# Substitutions in a minibinder against a bacterial DUF4240 protein

The target is a bacterial DUF4240 domain-containing protein, possibly a single domain of it.

Target sequence: MKPKKMLDDNLFWEVINKIDWTKQDDEDRMNLAIEFLSKKKVSEIKQFQENLSYKLYQLDTKEHAKNIGEESFKNEETHFSVDYFLYVRCCVIANGKEVFENTLNNSKQMPKDLDFEPLIYLAEQAYEKRMNKELEYDTGCDYETYSNIKGWE

Its site combines a helical surface, including N95, E98, V99, N102, K108 and Q109, with loops carrying W21, K112 and L114.

Starting binder, 82 residues: SQELVDSLEEQLEPLKQGLRSGTLSRDEAVSRAFALGSATVAAIEAEGKAKGASPEETERLKDKAYLAVNKVTMPPYLLLEN

This is the structural model for those sequences.
């Protein structure tokens, strides 16, 4: 599975760093990031989504899934929420480059009982704000849980 | 040993205080927290081998160290909401 063209990594993290953790609710936390990305080229909004998808794909492994707290992956016979794991991976990325890199290289650094669903909608919200219509873009790299086949072997 | 985890938690507390007061940047706090955690995990591993501790006990202590670091590096935890 190959990513399409991804946003420049420095610009990707510049968008992420607009997330304002001093706010109490998710909409307020995301506003500046959405506004910032919405002012970029349409191609850059799509390329942000591609970069995000690739980073989520990289974290999609059994070892990372085993380290997310109460809802950790146990075995194939026990219920495991694929959407929750996606949102935990979003939390890792939302907390910045150094957190992402350290956690990618050490699954024990995954957050416990924390998630951040709003990140997955960032590009869609920026696109709608800019273009007043829904984003229609298929990522080359799939971010859904279990898509990283080697990470689950 | 638990003393290594306790020492880590004591060393992390000034980072939490700096974040709360705005006197320490998030980038600096995150960097220092990972460095302290890495050193503590290495020390836990070395001590466990020297004392013949079970792998399970060694991993339990390392998990506590990783959790302590998470509380500094992950702003959504309570320390930033309080």
């Amino acid at each position: 599975m190959k990513p399409k063209k991804m946003l420049d990594d420095n610009l990707f993290w510049e968008v992420i760093n607009k997330i304002d953790w001093t706010k109490q609710d998710d909409e307020d936390r995301m506003n500046l990031a959405i506004e910032f990305l919405s002012k970029k080229k349409v191609s850059e909004i799509k390329q942000f989504q591609e970069n995000l998808s690739y980073k989520l794909y990289q974290l999609d492994t059994k070892e990372h899934a085993k380290n997310i707290g109460e809802e950790s992956f146990k075995n194939e016979e026990t219920h495991f929420s694929v959407d929750y794991f996606l949102y935990v991976r979003c939390c890792v990325i939302a907390n910045g480059k150094e957190v992402f890199e350290n956690t990618l290289n050490n699954s024990k650094q995954m957050p416990k009982d924390l998630d951040f669903e709003p990140l997955i909608y960032l590009a869609e919200q920026a696109y709608e704000k800019r273009m007043n219509k829904e984003l229609e873009y298929d990522t080359g790299c799939d971010y859904e849980t279990y898509s990283n086949i080697k990470g689950w072997e | 040993s638990q003393e290594l985890v306790d020492s880590l938690e004591e060393q992390l507390e000034p980072l939490k205080q700096g974040l709360r007061s705005g006197t320490l940047s998030r980038d600096e706090a995150v960097s220092r927290a990972f460095a302290l955690g890495s050193a503590t995990v290495a020390a836990i591993e070395a001590e466990g081998k020297a004392k013949g501790a079970s792998p399970e006990e060694t991993e339990r202590l390392k998990d506590k160290a990783y959790l302590a670091v998470n509380k500094v590096t992950m702003p959504p935890y309570l320390l930033l909401e309080n």

Binder helix 2 lies against target N95 through N102, helix 3 meets K108 and Q109, and helix 4 reaches W21 and L114. Every structure and binding outcome here comes from computation rather than experiment. Substituted positions always belong to the binder.

## Step 1: D to L at position 27, E to D at position 81

Once this variant is considered, binding is expected to stay about level with the running best, the starting design. Position 27 only grazes target E98 as either residue, and position 81 has no lasting contact. Neither substitution is kept.

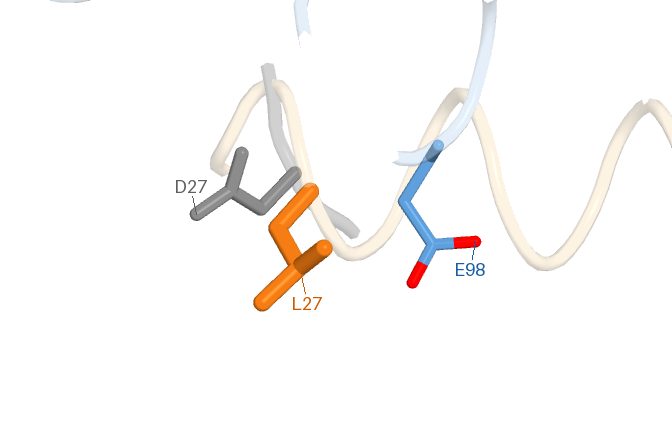
D to L at position 27 near target E98, with old side chain gray, new orange and target residues blue. The close-ups each come from a single predicted structure, whose polar contacts are dashed; the text counts only contacts that most of the models share.

## Step 2: L to V at position 67, V to S at position 69

After these substitutions, predicted affinity is lower. V67 settles against target K112, but S69 gives up a marginal touch on Q109, and binder N70 loses its hydrogen bond to the Q109 backbone. That bond may be the cost, and the pair is dropped.

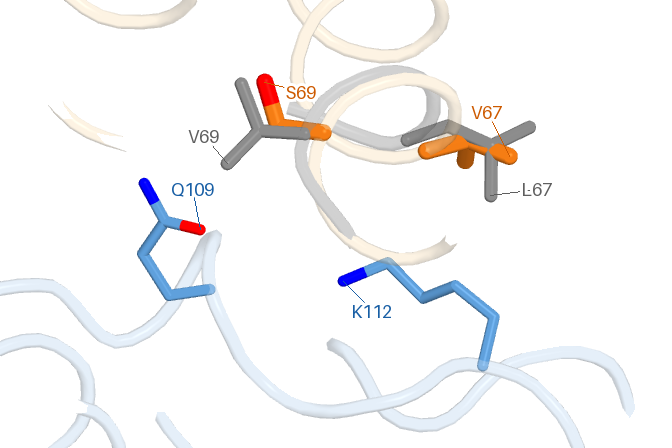
L to V at position 67 and V to S at 69, with target Q109 and K112.

## Step 3: P to E at position 75, Y to M at position 77

With this pair, the binder is expected to bind about as tightly. E75 lets go of target W21 and N95. M77 trades a hydrogen bond to the target K112 backbone for nonpolar contacts with W21, C91 and F116. Gains and losses may cancel, and the starting design stays.

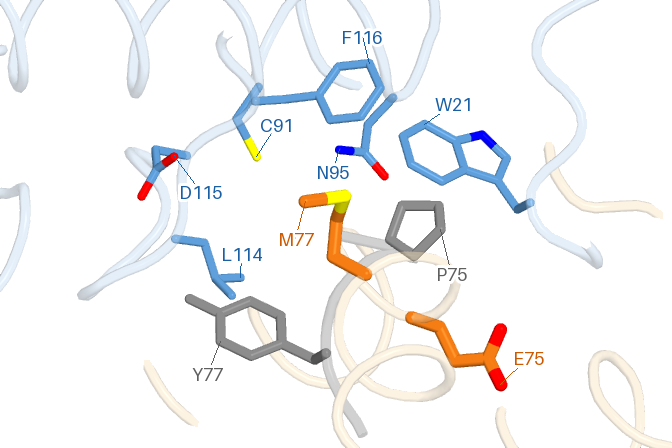
P to E at position 75 and Y to M at 77 near target W21 and F116, old binder overlaid on the new pose.

## Step 4: F to L at position 34, D to H at position 63

For this variant, predicted binding is far lower, so it is discarded. Previously, F34 covers target E98, V99, N102 and Q109, and D63 forms a salt bridge with K108. The variant cannot be placed reliably on the target, leaving no new contacts to interpret.

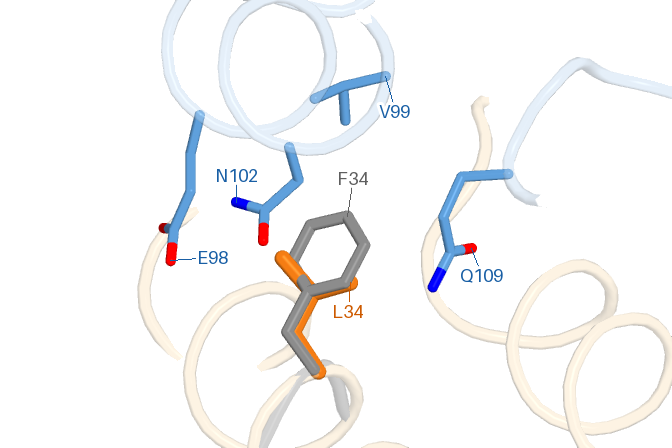
F to L at position 34 near target V99 and N102, variant overlaid on the earlier pose.

## Step 5: P to N at position 75

Once this substitution is made, binding is expected to increase. N75 still touches target W21 and now hydrogen-bonds to N95 through both side chain and backbone. Proline has neither a polar side chain nor a backbone NH, which plausibly explains the gain. This becomes the running best.

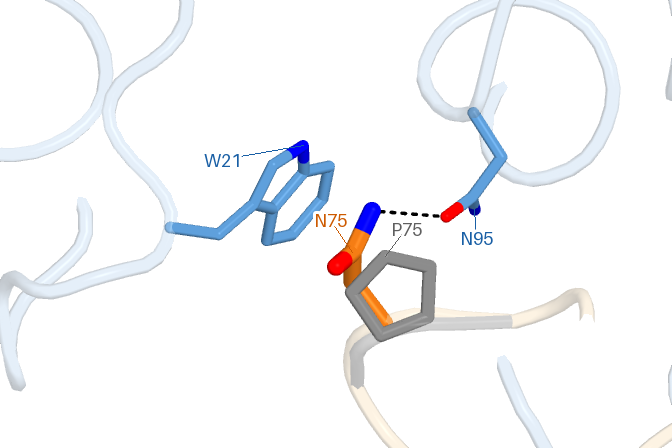
P to N at position 75, with target W21 and N95.

## Step 6: N to Y at position 75, P to L at position 76

After these substitutions, predicted affinity is higher. Y75 keeps the backbone bond to target N95, replacing the side-chain bond with packing, and still meets W21. L76 contacts target W21 and L114, as proline does. Larger side chains may cover this patch better, though neither is tested alone. Both carry forward.

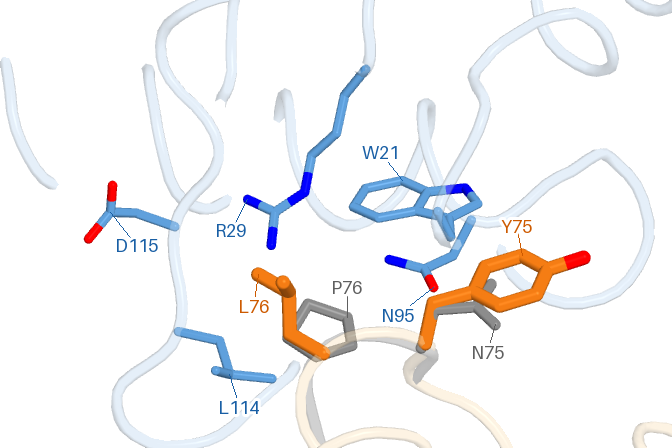
N to Y at position 75 and P to L at 76, with target W21, N95 and L114.

## Step 7: Y to N at position 66

With this substitution, the binder is expected to bind much less tightly. The ring lying against target K108 and Q109 gives way to a hydrogen bond with Q109, while binder L67 and N70 lose target K112. A small amide apparently cannot replace broad packing along these long side chains. Y66 stays.

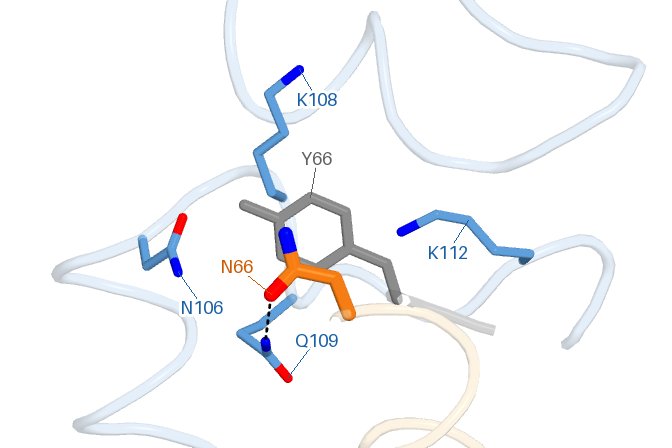
Y to N at position 66, with target K108 and Q109.

## Step 8: F to N at position 34, L to E at position 67

For this pair, computed binding is far lower. N34 hydrogen-bonds to target Q109 but loses the ring's packing across V99, N102 and Q109, and E67 leaves target K112. Polar contacts gained elsewhere seem unable to compensate, and neither substitution is kept.

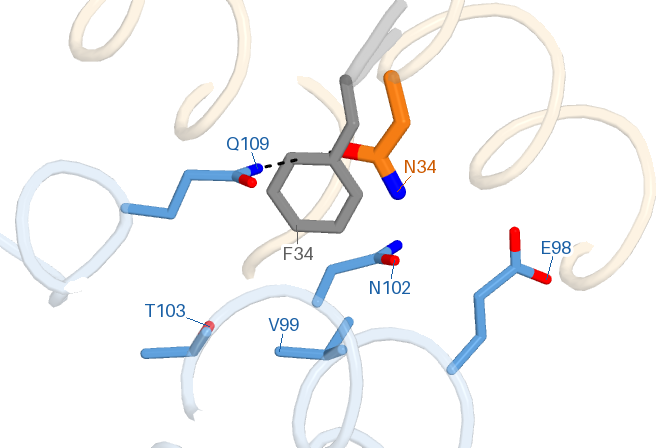
F to N at position 34, with target V99, N102 and Q109.

## Step 9: D to G at position 27, F to S at position 34

In this variant, binding is expected to decrease sharply relative to the running best. Position 27 still only skims target E98, while S34 offers a hydrogen bond to N102 in place of aromatic packing. The missing ring is the likely cause, although glycine may also loosen helix 2. Both are dropped.

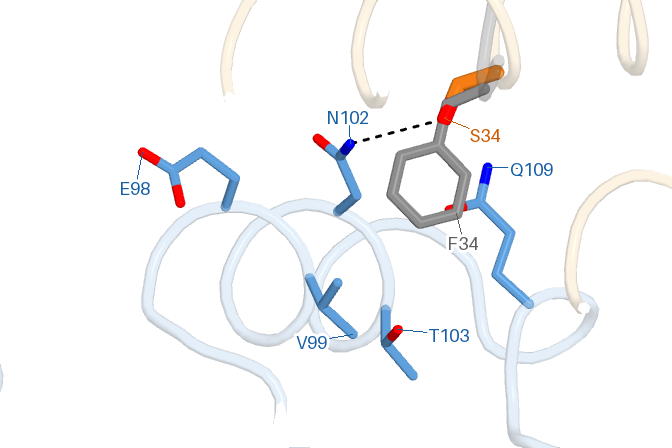
F to S at position 34, with target V99, N102 and Q109.

## Step 10: N to I at position 70, Y to M at position 77

After these substitutions, modelled affinity is much lower. Both positions lose hydrogen bonds to the target K112 backbone. I70 instead rests on Q109, and M77 on W21, C91 and F116. Nonpolar contact may be a poor exchange when both anchors to this loop go together. The running best stands.

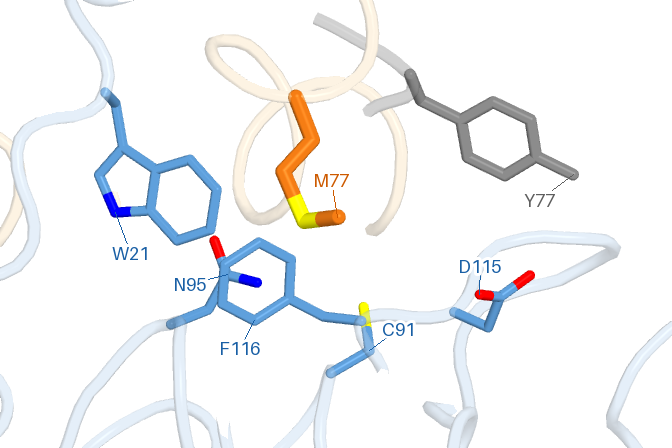
Y to M at position 77 near target W21, C91 and F116, old binder overlaid on the new pose.

## Step 11: Y to S at position 75

With serine here, the binder is expected to bind far less tightly. S75 holds neither target W21 nor N95, and binder L76 slips off target L114. Serine is probably too short to span this patch, so Y75 stays.

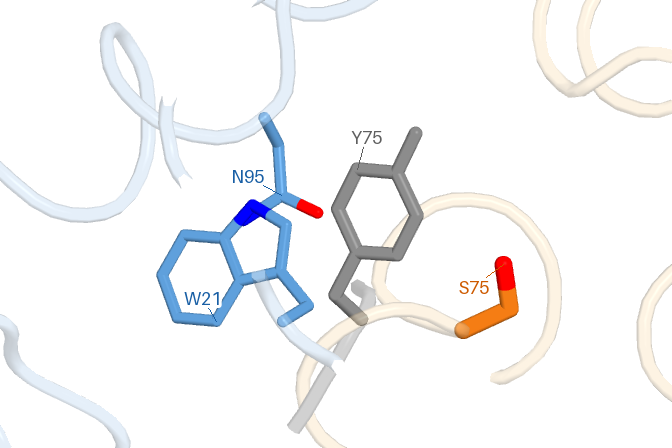
Y to S at position 75, with target W21 and N95.

## Step 12: R to S at position 26, M to T at position 74

For this pair, predicted binding is much lower. S26 loses arginine's hydrogen bond to the target N95 backbone. In the binder loop, T74 keeps target L114 but releases N95, V99 and P111. Shorter reach at either position could be responsible, and both are discarded.

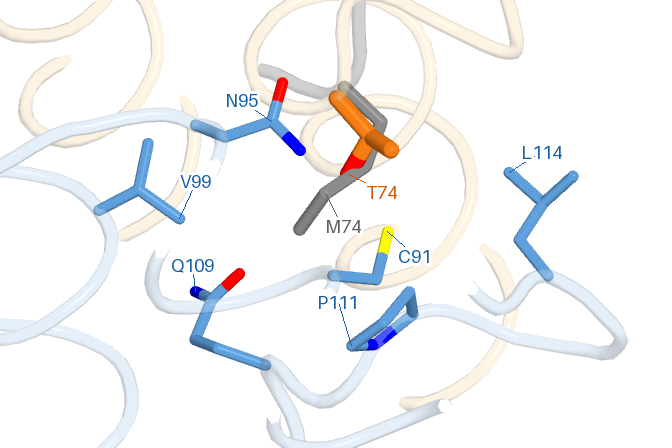
M to T at position 74, with target N95, V99, P111 and L114.

## Step 13: M to I at position 74, L to Q at position 76

Once these substitutions are made, binding is expected to increase. I74 retains only target N95, while Q76 keeps W21 and L114 and adds a hydrogen bond to the D115 backbone. Binder D63 and Y66 also regain target K108 and N106, respectively. These polar contacts may outweigh lost packing and binder N70's lost bond to target K112. The pair enters the running best, with credit unresolved.

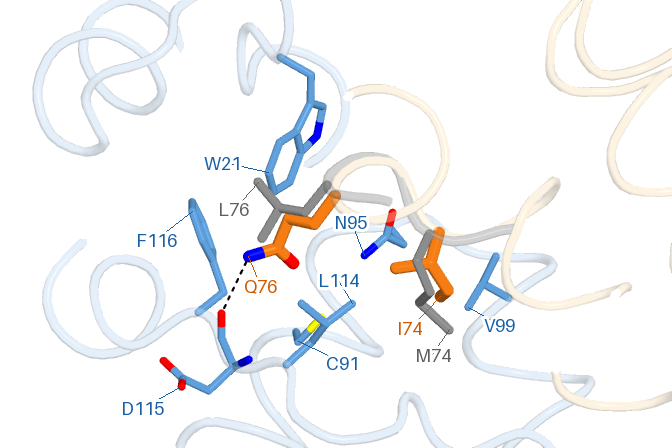
M to I at position 74 and L to Q at 76, with target W21, N95, L114 and D115.

## Step 14: Y to D at position 66, Y to N at position 75

After these substitutions, predicted affinity is lower. D66 hydrogen-bonds to target N106 and Q109 but keeps packing only with K108, and N75 adds a side-chain bond to N95. The extra bonds seem worth less than the aromatic surface removed, so both tyrosines stay.

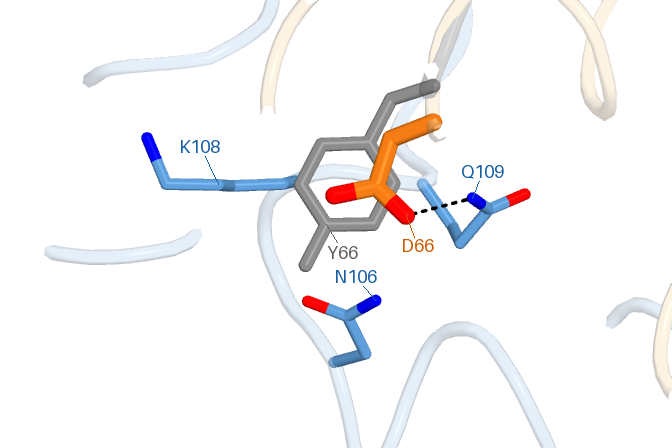
Y to D at position 66, with target N106, K108 and Q109.

## Step 15: N to S at position 70, I to E at position 74

With this pair, the binder is expected to bind much less tightly. S70 bonds to target Q109, but no longer to its backbone. E74 bonds to target N95 and lies against nonpolar P111 and L114, where shielding a charge from water may be costly. Neither is kept.

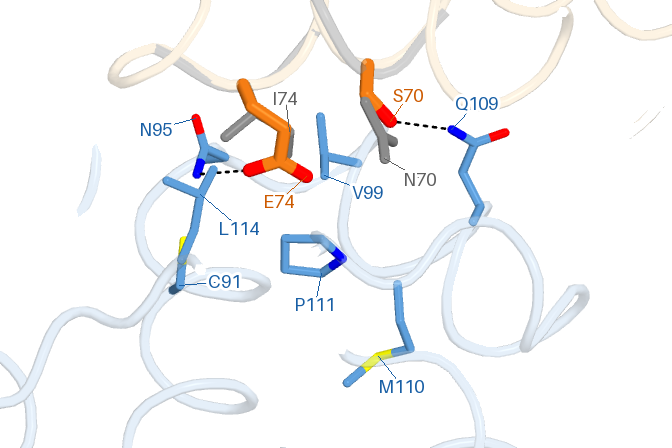
N to S at position 70 and I to E at 74, with target N95, Q109, P111 and L114.

## Step 16: N to E at position 70, T to Y at position 73

For this variant, computed binding is far lower. E70 exchanges the bond to the target Q109 backbone for packing and a salt bridge with K112, while Y73 firms up a faint contact with V99. The lost bond or added bulk may be responsible, but the contacts do not settle it. Both are dropped.

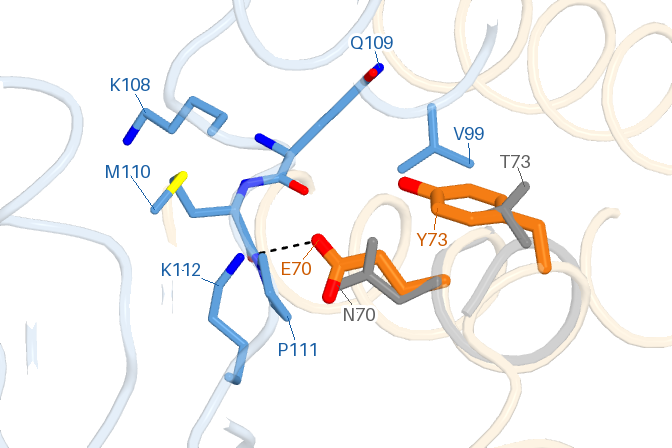
N to E at position 70 and T to Y at 73, with target V99, Q109 and K112.

## The resulting design

The overall best comes from step 13 and is predicted to bind far better than the start. It carries M to I at position 74, P to Y at 75 and P to Q at 76.

Final sequence: SQELVDSLEEQLEPLKQGLRSGTLSRDEAVSRAFALGSATVAAIEAEGKAKGASPEETERLKDKAYLAVNKVTIYQYLLLEN

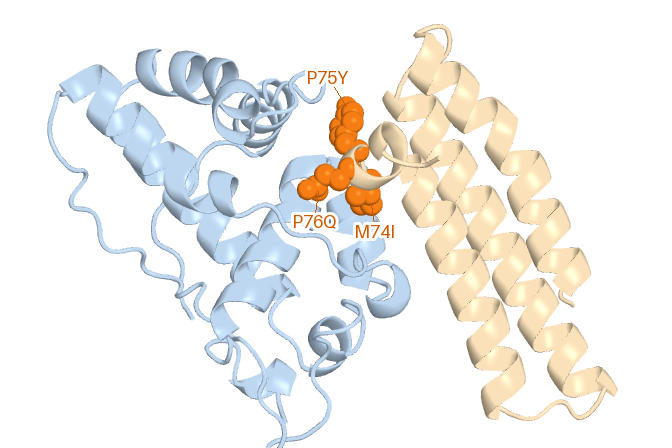
The final complex, target pale blue and binder pale orange, with side chains that differ from the start as orange spheres.

## What this target wants

The predictions favor aromatic rings at binder positions 34 and 66, spread over the target's helical surface. At 75 they favor tyrosine or asparagine, touching target W21 while the backbone bonds to N95. I74 and Q76 are favored as a pair, with glutamine reaching the target D115 backbone. Binder R26, N70 and Y77 also bond to target backbone and appear worth keeping, though each is changed only alongside another position.

The predictions disfavor trading the rings at 34 or 66 for small polar residues, even when hydrogen bonds form, and they disfavor serine at 75. Paired substitutions also caution against glutamate at 70 or 74.